The target is proteasome subunit alpha type-2-like from Drosophila lebanonensis.

Target sequence: MSRHRWEFCLTTFSPNGNLAQVEYAAAAASKGETSVGIRARGGVVIATVRWFESQLVDEKSLSNVKIVSENIGMTYSGLEPDFRVLADRARKNAEVYLAKHKERMPTLELVKQMGILLQEYTQSCGVRPFGVFLLFAGWESGRPFLYRIDPSGAYCSFTAAAFGKNAAIGNDYLKSQKCDEMTLDAAIPTAIMALKMGFEGTMSKHDIEVGVCDEKGFSLLNADTIKLYLNSLSDSK

Starting minibinder: SEIDELLDEVFEYLREEEYKKAQKVVNKLLKMDLDEDDRRFFKGIKYYTEYKMGTYKQTDEFNQYMSQFYAQIAYEVAQ

The predicted pose of the binder on its target:
Amino acid sequence: MSRHRWEFCLTTFSPNGNLAQVEYAAAAASKGETSVGIRARGGVVIATVRWFESQLVDEKSLSNVKIVSENIGMTYSGLEPDFRVLADRARKNAEVYLAKHKERMPTLELVKQMGILLQEYTQSCGVRPFGVFLLFAGWESGRPFLYRIDPSGAYCSFTAAAFGKNAAIGNDYLKSQKCDEMTLDAAIPTAIMALKMGFEGTMSKHDIEVGVCDEKGFSLLNADTIKLYLNSLSDSK
Amino acid sequence: SEIDELLDEVFEYLREEEYKKAQKVVNKLLKMDLDEDDRRFFKGIKYYTEYKMGTYKQTDEFNQYMSQFYAQIAYEVAQ
């Protein structure tokens, strides 16, 4: 069980709404592949385990960690089709904000707009809640930002946590690592190890996706870089 | 920690739909020395038990806590 720091969690509860569907959506999110986020000094890392039937899916077309804008990235645990829809919306929101304000969209503003969208899907006739926990990593004004949004549209910031299946194992590991004042250079292997702790079998560079956000913006680690981190973790015991 | 052990017990009861038993344990948690985030989350669990038992009053505070925590609690119950 992970405990979070609730800094900016705003939403509207409707007990006459789709509470059963919110429970279904939360259950779907809880059974998705593991994701992790760490807010560190100098940056943020988000990462996820990816699953696919290799003979049925073009691996190059899959992206479970997505660039939203120059300074914001996102990932999820839960239903991939729902994430795809939400990623497209996040990108559109960031583009509209930039065009209107001539500034990069602040991470919290994006999170608030996405939270409203998810919350609307709990209350409208003819729709179901999105079955995902979303993670957003951002950088602006010299500071790192890390948020999650649940199927109700509620959001909060956190320092370090894992979500999805086997998340409890990853969260126990993260607690042992004292992530509060960790540097970004340390946070990357820590996030990968948190995913590895609950992973069945030997993790390869193709089993995870890793995004990093710092003063240079949001970017994805390539597979060769991931392999170097995995080798380093094996050598350190 | 004692808090983590009691919280695991709460969610075990919630998964078994033993809401009265879960409520007793969460009341014990709420009497402990807690930071504000833990206190709010545990109060959210208490409101969740009242909702499931049909004993809740729909006050502004109940609505606020349920809106903030309901999906997260349901997530953990489903784990």
């Amino acid at each position: 069980m992970s405990r979070h720091r609730w800094e900016f969690c705003l939403t509207t509860f409707s007990p006459n709404g789709n509470l059963a569907q919110v429970e279904y959506a939360a259950a779907a999110a809880s059974k998705g592949e593991t994701s992790v986020g760490i807010r560190a000094r100098g940056g943020v890392v988000i990462a996820t385990v990816r699953w696919f039937e290799s003979q049925l899916v073009d691996e190059k077309s899959l992206s479970n960690v997505k660039i939203v804008s120059e300074n914001i990235g996102m990932t999820y645990s839960g239903l991939e089709p729902d994430f795809r829809v939400l990623a497209d919306r996040a990108r559109k929101n960031a583009e509209v904000y930039l065009a209107k304000h001539k500034e990069r969209m602040p991470t919290l503003e994006l999170v608030k707009q996405m939270g409203i969208l998810l919350q609307e899907y709990t209350q409208s006739c003819g729709v179901r809640p999105f079955g995902v926990f979303l993670l957003f990593a951002g950088w602006e004004s010299g500071r790192p930002f890390l948020y999650r949004i649940d199927p109700s549209g509620a959001y909060c910031s956190f320092t370090a946590a894992a979500f999805g299946k086997n998340a409890a194992i990853g969260n126990d590991y993260l607690k042992s690592q004292k992530c509060d004042e960790m540097t970004l250079d340390a946070a990357i292997p820590t996030a990968i190890m948190a995913l590895k702790m609950g992973f069945e079998g030997t993790m390869s560079k193709h089993d995870i996706e890793v995004g990093v956000c710092d003063e240079k913006g949001f970017s994805l680690l390539n597979a060769d870089t991931i392999k170097l981190y995995l080798n380093s973790l094996s050598d350190s015991k | 920690s004692e808090i983590d052990e009691l919280l695991d017990e709460v969610f075990e009861y919630l998964r078994e739909e033993e809401y009265k038993k879960a409520q007793k344990v969460v009341n014990k948690l709420l009497k402990m020395d807690l930071d504000e985030d833990d206190r709010r989350f545990f109060k959210g669990i208490k409101y969740y038990t009242e909702y499931k038992m049909g004993t809740y009053k729909q006050t502004d505070e109940f609505n606020q806590y349920m809106s903030q925590f309901y999906a997260q609690i349901a997530y953990e119950v489903a784990q």

All structures and outcomes here are computed predictions, and real binding may differ.

## Step 1: D4K

D4K is predicted to diminish binding, so the starting design remains the reference. Binder D4, in helix 1, forms salt bridges with target R3 and K175. With lysine there, the binder cannot be placed reliably, probably because like charges now face each other.

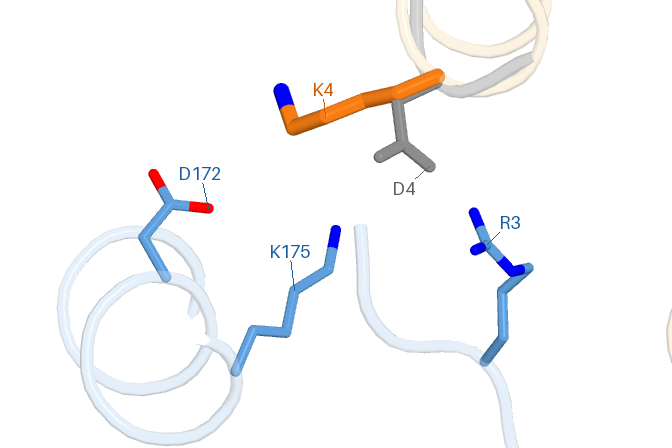
D4K overlaid on the earlier pose near target R3, D172 and K175, with the old side chain gray, the new one orange and target residues blue. In every panel, a dashed line is a polar contact in that particular model; a bond that most other predictions lack is treated as absent in the text.

## Step 2: Y70V

With Y70V the modelled interface improves greatly, and the variant becomes the reference. This helix 4 position keeps its contacts with target L19 and V22 but gives up those with E23. Binder Y48 now hydrogen-bonds to target E23, while binder M66 and S67 reach target L19 and the S152 backbone, respectively. The smaller side chain may let its neighbours settle closer.

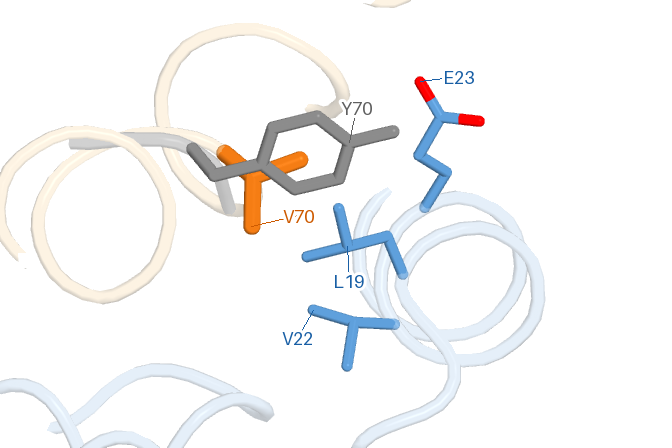
Y70V beside target L19, V22 and E23.

## Step 3: Y75H

Y75H is predicted to boost binding and is carried forward. Histidine, in helix 4, preserves the packing against target S30 and F133 and the hydrogen bond to the G164 backbone, and also touches F163. Binder Q79 trades its packing against target S30 for a hydrogen bond to the A167 backbone. A compact polar ring may fit this site more easily.

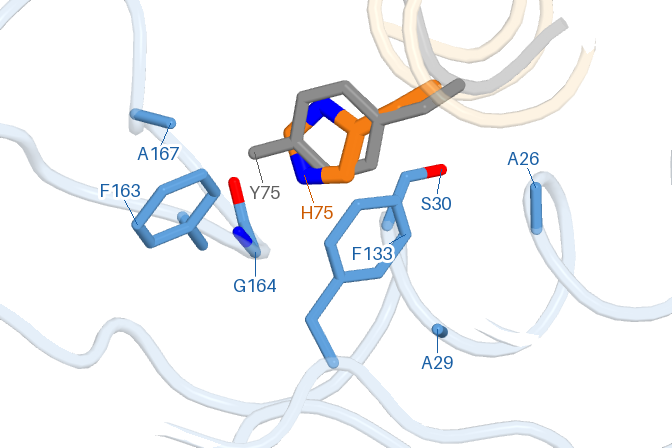
Y75H among target S30, F133, F163 and G164.

## Step 4: F41A

F41A is predicted to be tolerated, with no clear gain, and the reference stays. In the reference, this helix 3 phenylalanine has no persistent target contact. Alanine meets target W6 and binder Q72 bonds to target R148, but helix 1 loses packing against target M1 and R3. These changes may cancel out.

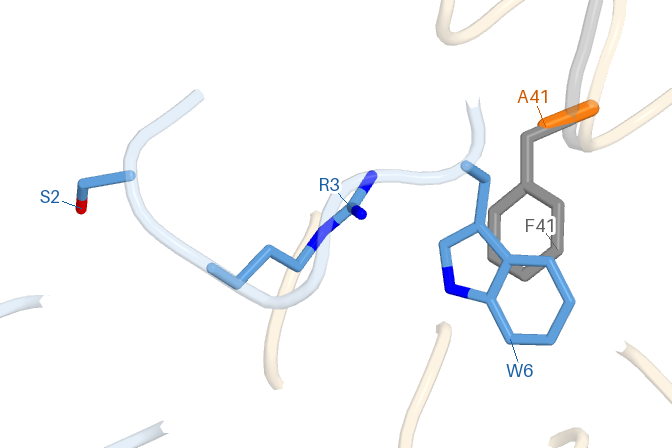
F41A near target S2, R3 and W6.

## Step 5: A71L

A71L is predicted to be severely damaging and is dropped. Binder A71, in helix 4, sits against target D150, whereas the leucine variant has no dependable placement. There is probably too little room for a branched side chain.

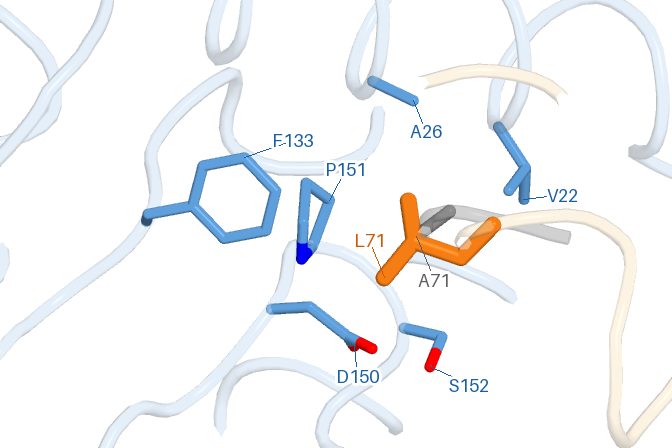
A71L with target V22, A26, F133 and D150.

## Step 6: A74G

The modelled interface deteriorates sharply with A74G, so alanine stays. Its methyl group rests against target E23, and without it the binder's position becomes uncertain. Glycine may also loosen helix 4 by making the backbone more flexible.

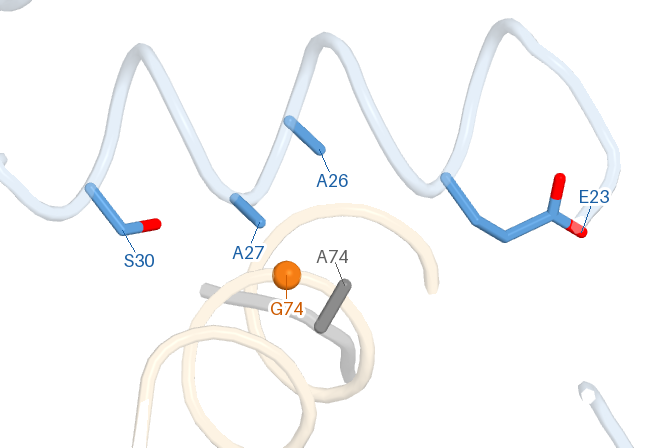
A74G facing target E23, A26, A27 and S30.

## Step 7: F69N

The F69N variant is predicted to bind more tightly and becomes the reference. Neither residue at this helix 4 position touches the target consistently. Binder Q72 exchanges packing against target W6 for a hydrogen bond to R148, and binder F42 loses contact with target R3. The benefit seems indirect, and the contacts do not establish its cause.

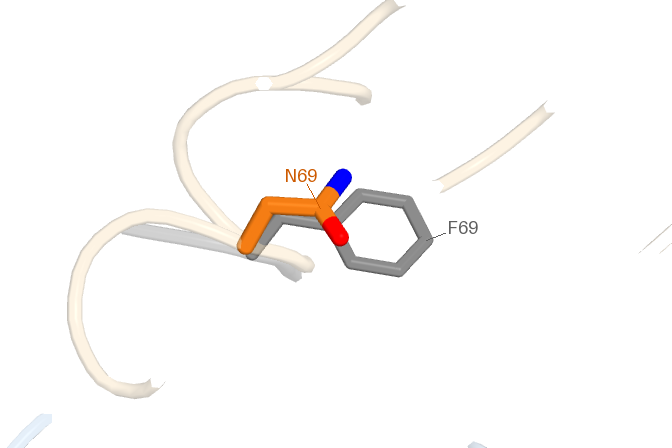
F69N, with no target residue close enough to draw.

## Step 8: H75Y

H75Y, a reversion, is predicted to diminish binding, and histidine is retained. Both rings touch target S30 and F133 and bond to the G164 backbone. Binder V70 and Q79 even gain packing in the variant, so the contacts do not explain the preference, although it agrees with step 3.

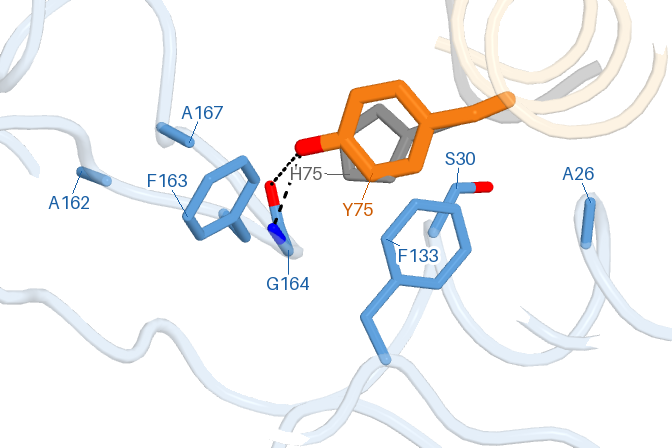
H75Y among target S30, F133, F163 and G164.

## Step 9: A78R

With A78R the design is predicted to bind more weakly, and the reference stands. Either residue, late in helix 4, contacts target A27, but the variant loses the contact between binder I3 and target R3. Arginine may be too bulky here, or poorly suited to nearby target K31.

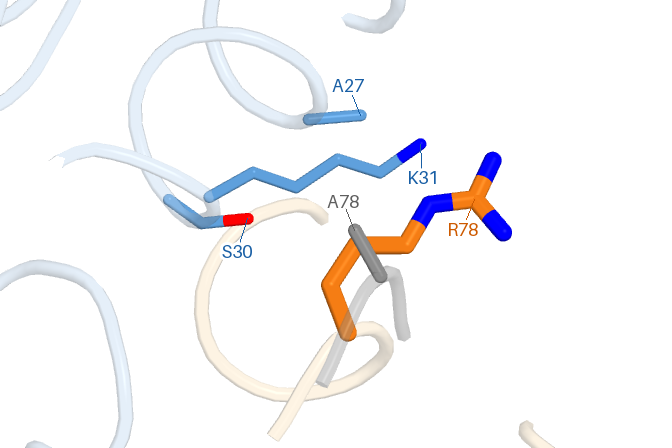
A78R near target A27, S30 and K31.

## Step 10: E76G

E76G is predicted to be damaging and is not kept. Binder E76 lies against target M1, which glycine only grazes. A regained contact between binder F42 and target R3 apparently cannot offset the lost packing and, perhaps, a less stable helix 4.

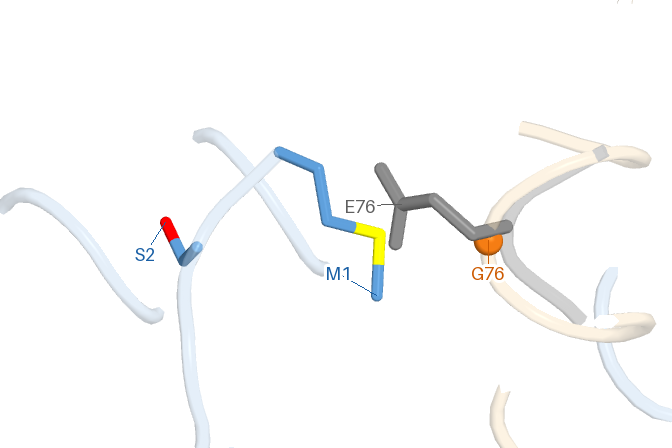
E76G beside target M1 and S2.

## Step 11: Y51V

Under Y51V the modelled interface deteriorates, so tyrosine stays in helix 3. Valine still touches target L19 but cannot supply the hydrogen bond to the A20 backbone, a likely source of the decline. Binder F62 also moves from target L19 to P15, and binder E76 loses target M1.

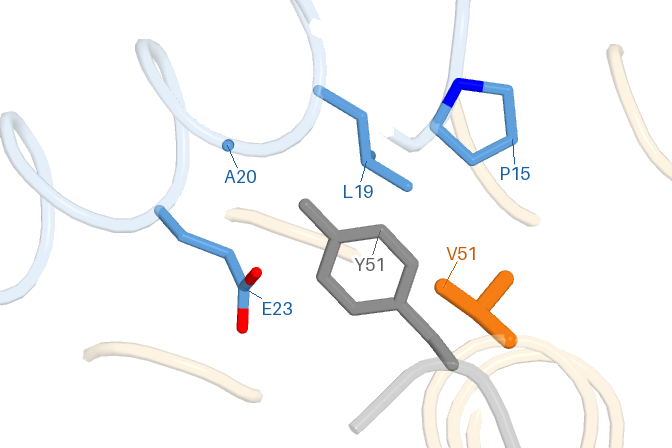
Y51V with target P15, L19, A20 and E23.

## Step 12: V70L

V70L is predicted to diminish binding greatly and is discarded. In the reference, valine only brushes target L19, V22 and E23. Leucine engages L19 and V22 more fully, but the binder shifts and its I3 and L7 lose contacts at the target's N-terminus. As with the original tyrosine, extra bulk seems to disturb the fit elsewhere.

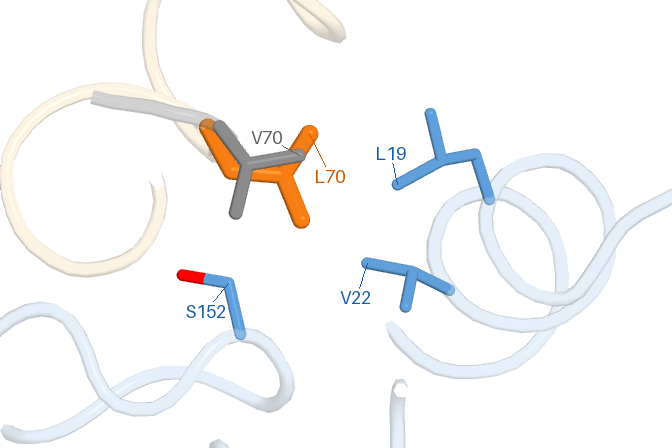
V70L near target L19, V22 and S152, with the old binder overlaid on the new pose.

## Step 13: E76H

The E76H variant is predicted to bind far more weakly, leaving the reference in place. Glutamate's packing against target M1 gives way to a glancing contact with R5. The binder shifts, and helix 1 loses contacts that include the salt bridge from its D4 to target R3. Together with step 10, this suggests that glutamate helps hold the target's N-terminus.

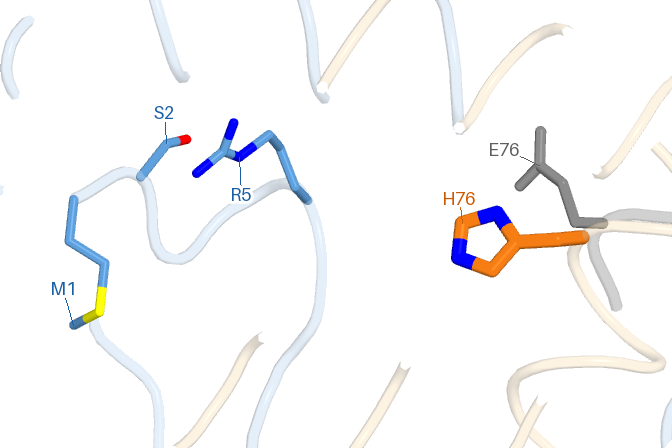
E76H beside target M1, S2 and R5.

## Step 14: Y48E

Y48E is predicted to be highly damaging and is set aside. Binder Y48, in helix 3, lies against target E23 and hydrogen-bonds to it. Glutamate finds no lasting partner, and the binder docks differently, plausibly because the carboxylates would repel each other in the old arrangement.

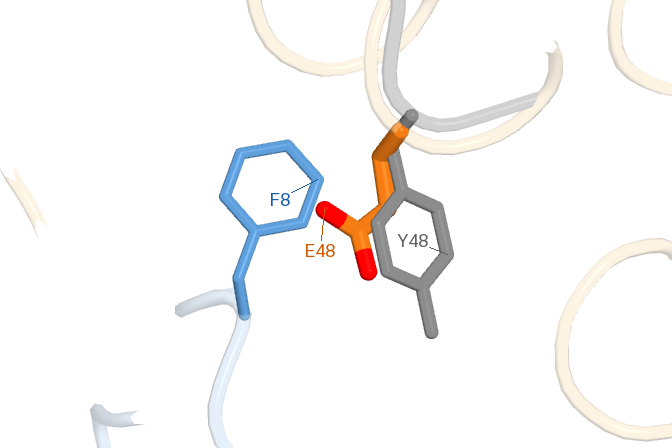
Y48E near target F8, with the old binder overlaid on the new pose.

## Step 15: K52S

With K52S the modelled interface deteriorates severely, and lysine is kept. This helix 3 residue forms a salt bridge with target E23. Serine is short and uncharged, and the loss of that pairing probably explains why no reliable complex emerges.

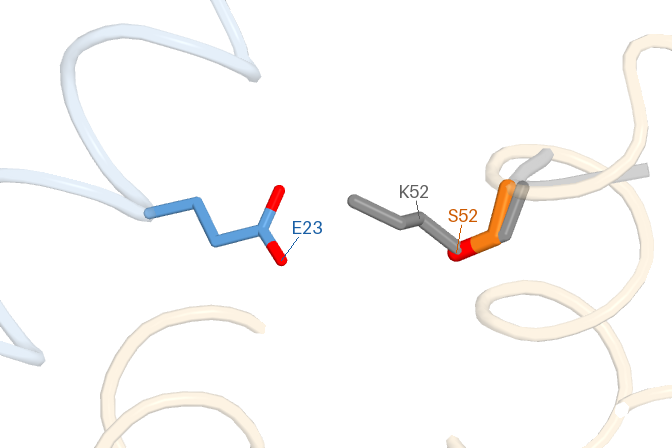
K52S overlaid on the earlier pose beside target E23.

## Step 16: A78L

A78L is predicted to diminish binding drastically and is dropped. Alanine fits against target A27, while leucine leaves the binder's placement unresolved. Since arginine also fares worse here, size is a likelier shared cause than charge.

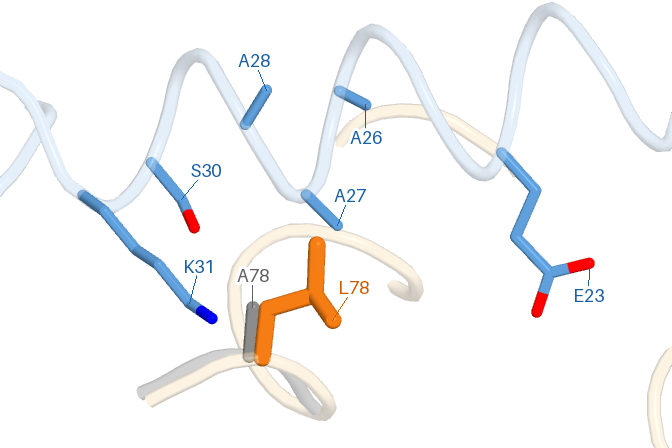
A78L overlaid on the earlier pose near target A26, A27, S30 and K31.

## Step 17: D60P

D60P is predicted to be advantageous and joins the reference. Neither residue makes sustained contact with the target, but binder V70 now settles against target L19. Proline often suits the first turn of a helix and may steady the start of helix 4, though the contacts alone cannot show this.

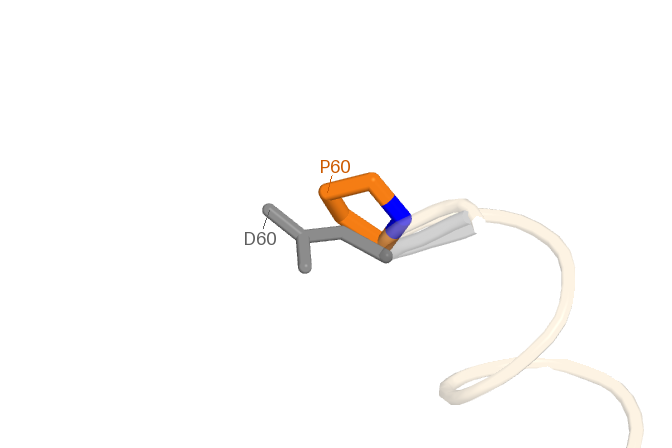
D60P, with no target residue near enough to show.

## Step 18: Q58Y

The Q58Y variant is predicted to bind much more weakly and is not adopted. Binder Q58, in the loop before helix 4, only skims target P15 and N16, yet with tyrosine no convincing docking is found. The ring may crowd this target loop, but such light contacts explain little.

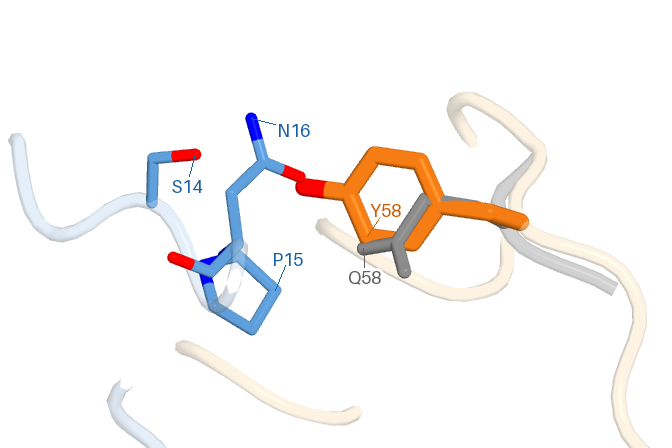
Q58Y overlaid on the earlier pose near target S14, P15 and N16.

## The final design

The best design carries D60P+F69N+Y70V+Y75H. Its interface is modelled with confidence, and it is predicted to bind far more tightly than the starting design.

Final sequence: SEIDELLDEVFEYLREEEYKKAQKVVNKLLKMDLDEDDRRFFKGIKYYTEYKMGTYKQTPEFNQYMSQNVAQIAHEVAQ

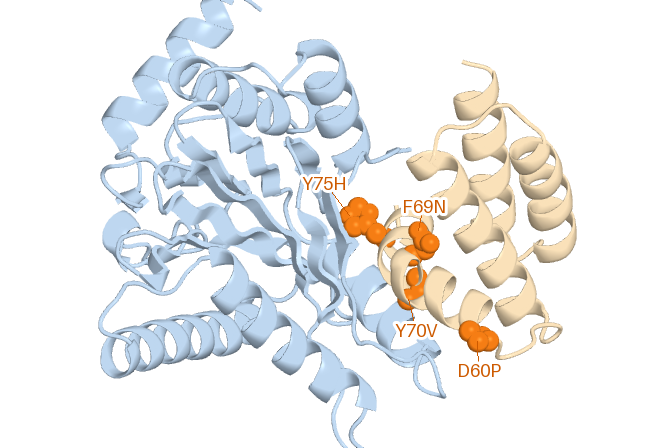
The final complex, with the target pale blue, the binder pale orange and the substituted side chains as orange spheres.

## What the predictions favor

Along binder helix 4, the predictions favor compact side chains: valine at 70 against target L19, and alanine at 71, 74 and 78 against target D150, E23 and A27, respectively. Histidine is preferred to tyrosine at 75, where it meets target S30, F133 and the G164 backbone. Away from direct contact, binder P60 and N69 are also favored.

In helix 3, the preferred partners for target E23 are a hydrogen-bonding tyrosine at 48 and a positive lysine at 52, while tyrosine at 51 reaches target L19 and the A20 backbone. At the target's N-terminus, acidic binder D4 pairs with target R3, and binder E76 packs against target M1.

The changes to avoid are added bulk at binder positions 58, 70, 71 and 78, glycine at 74, glycine or histidine at 76, removal of the polar groups at 51 and 52, and like charges facing target R3 or E23.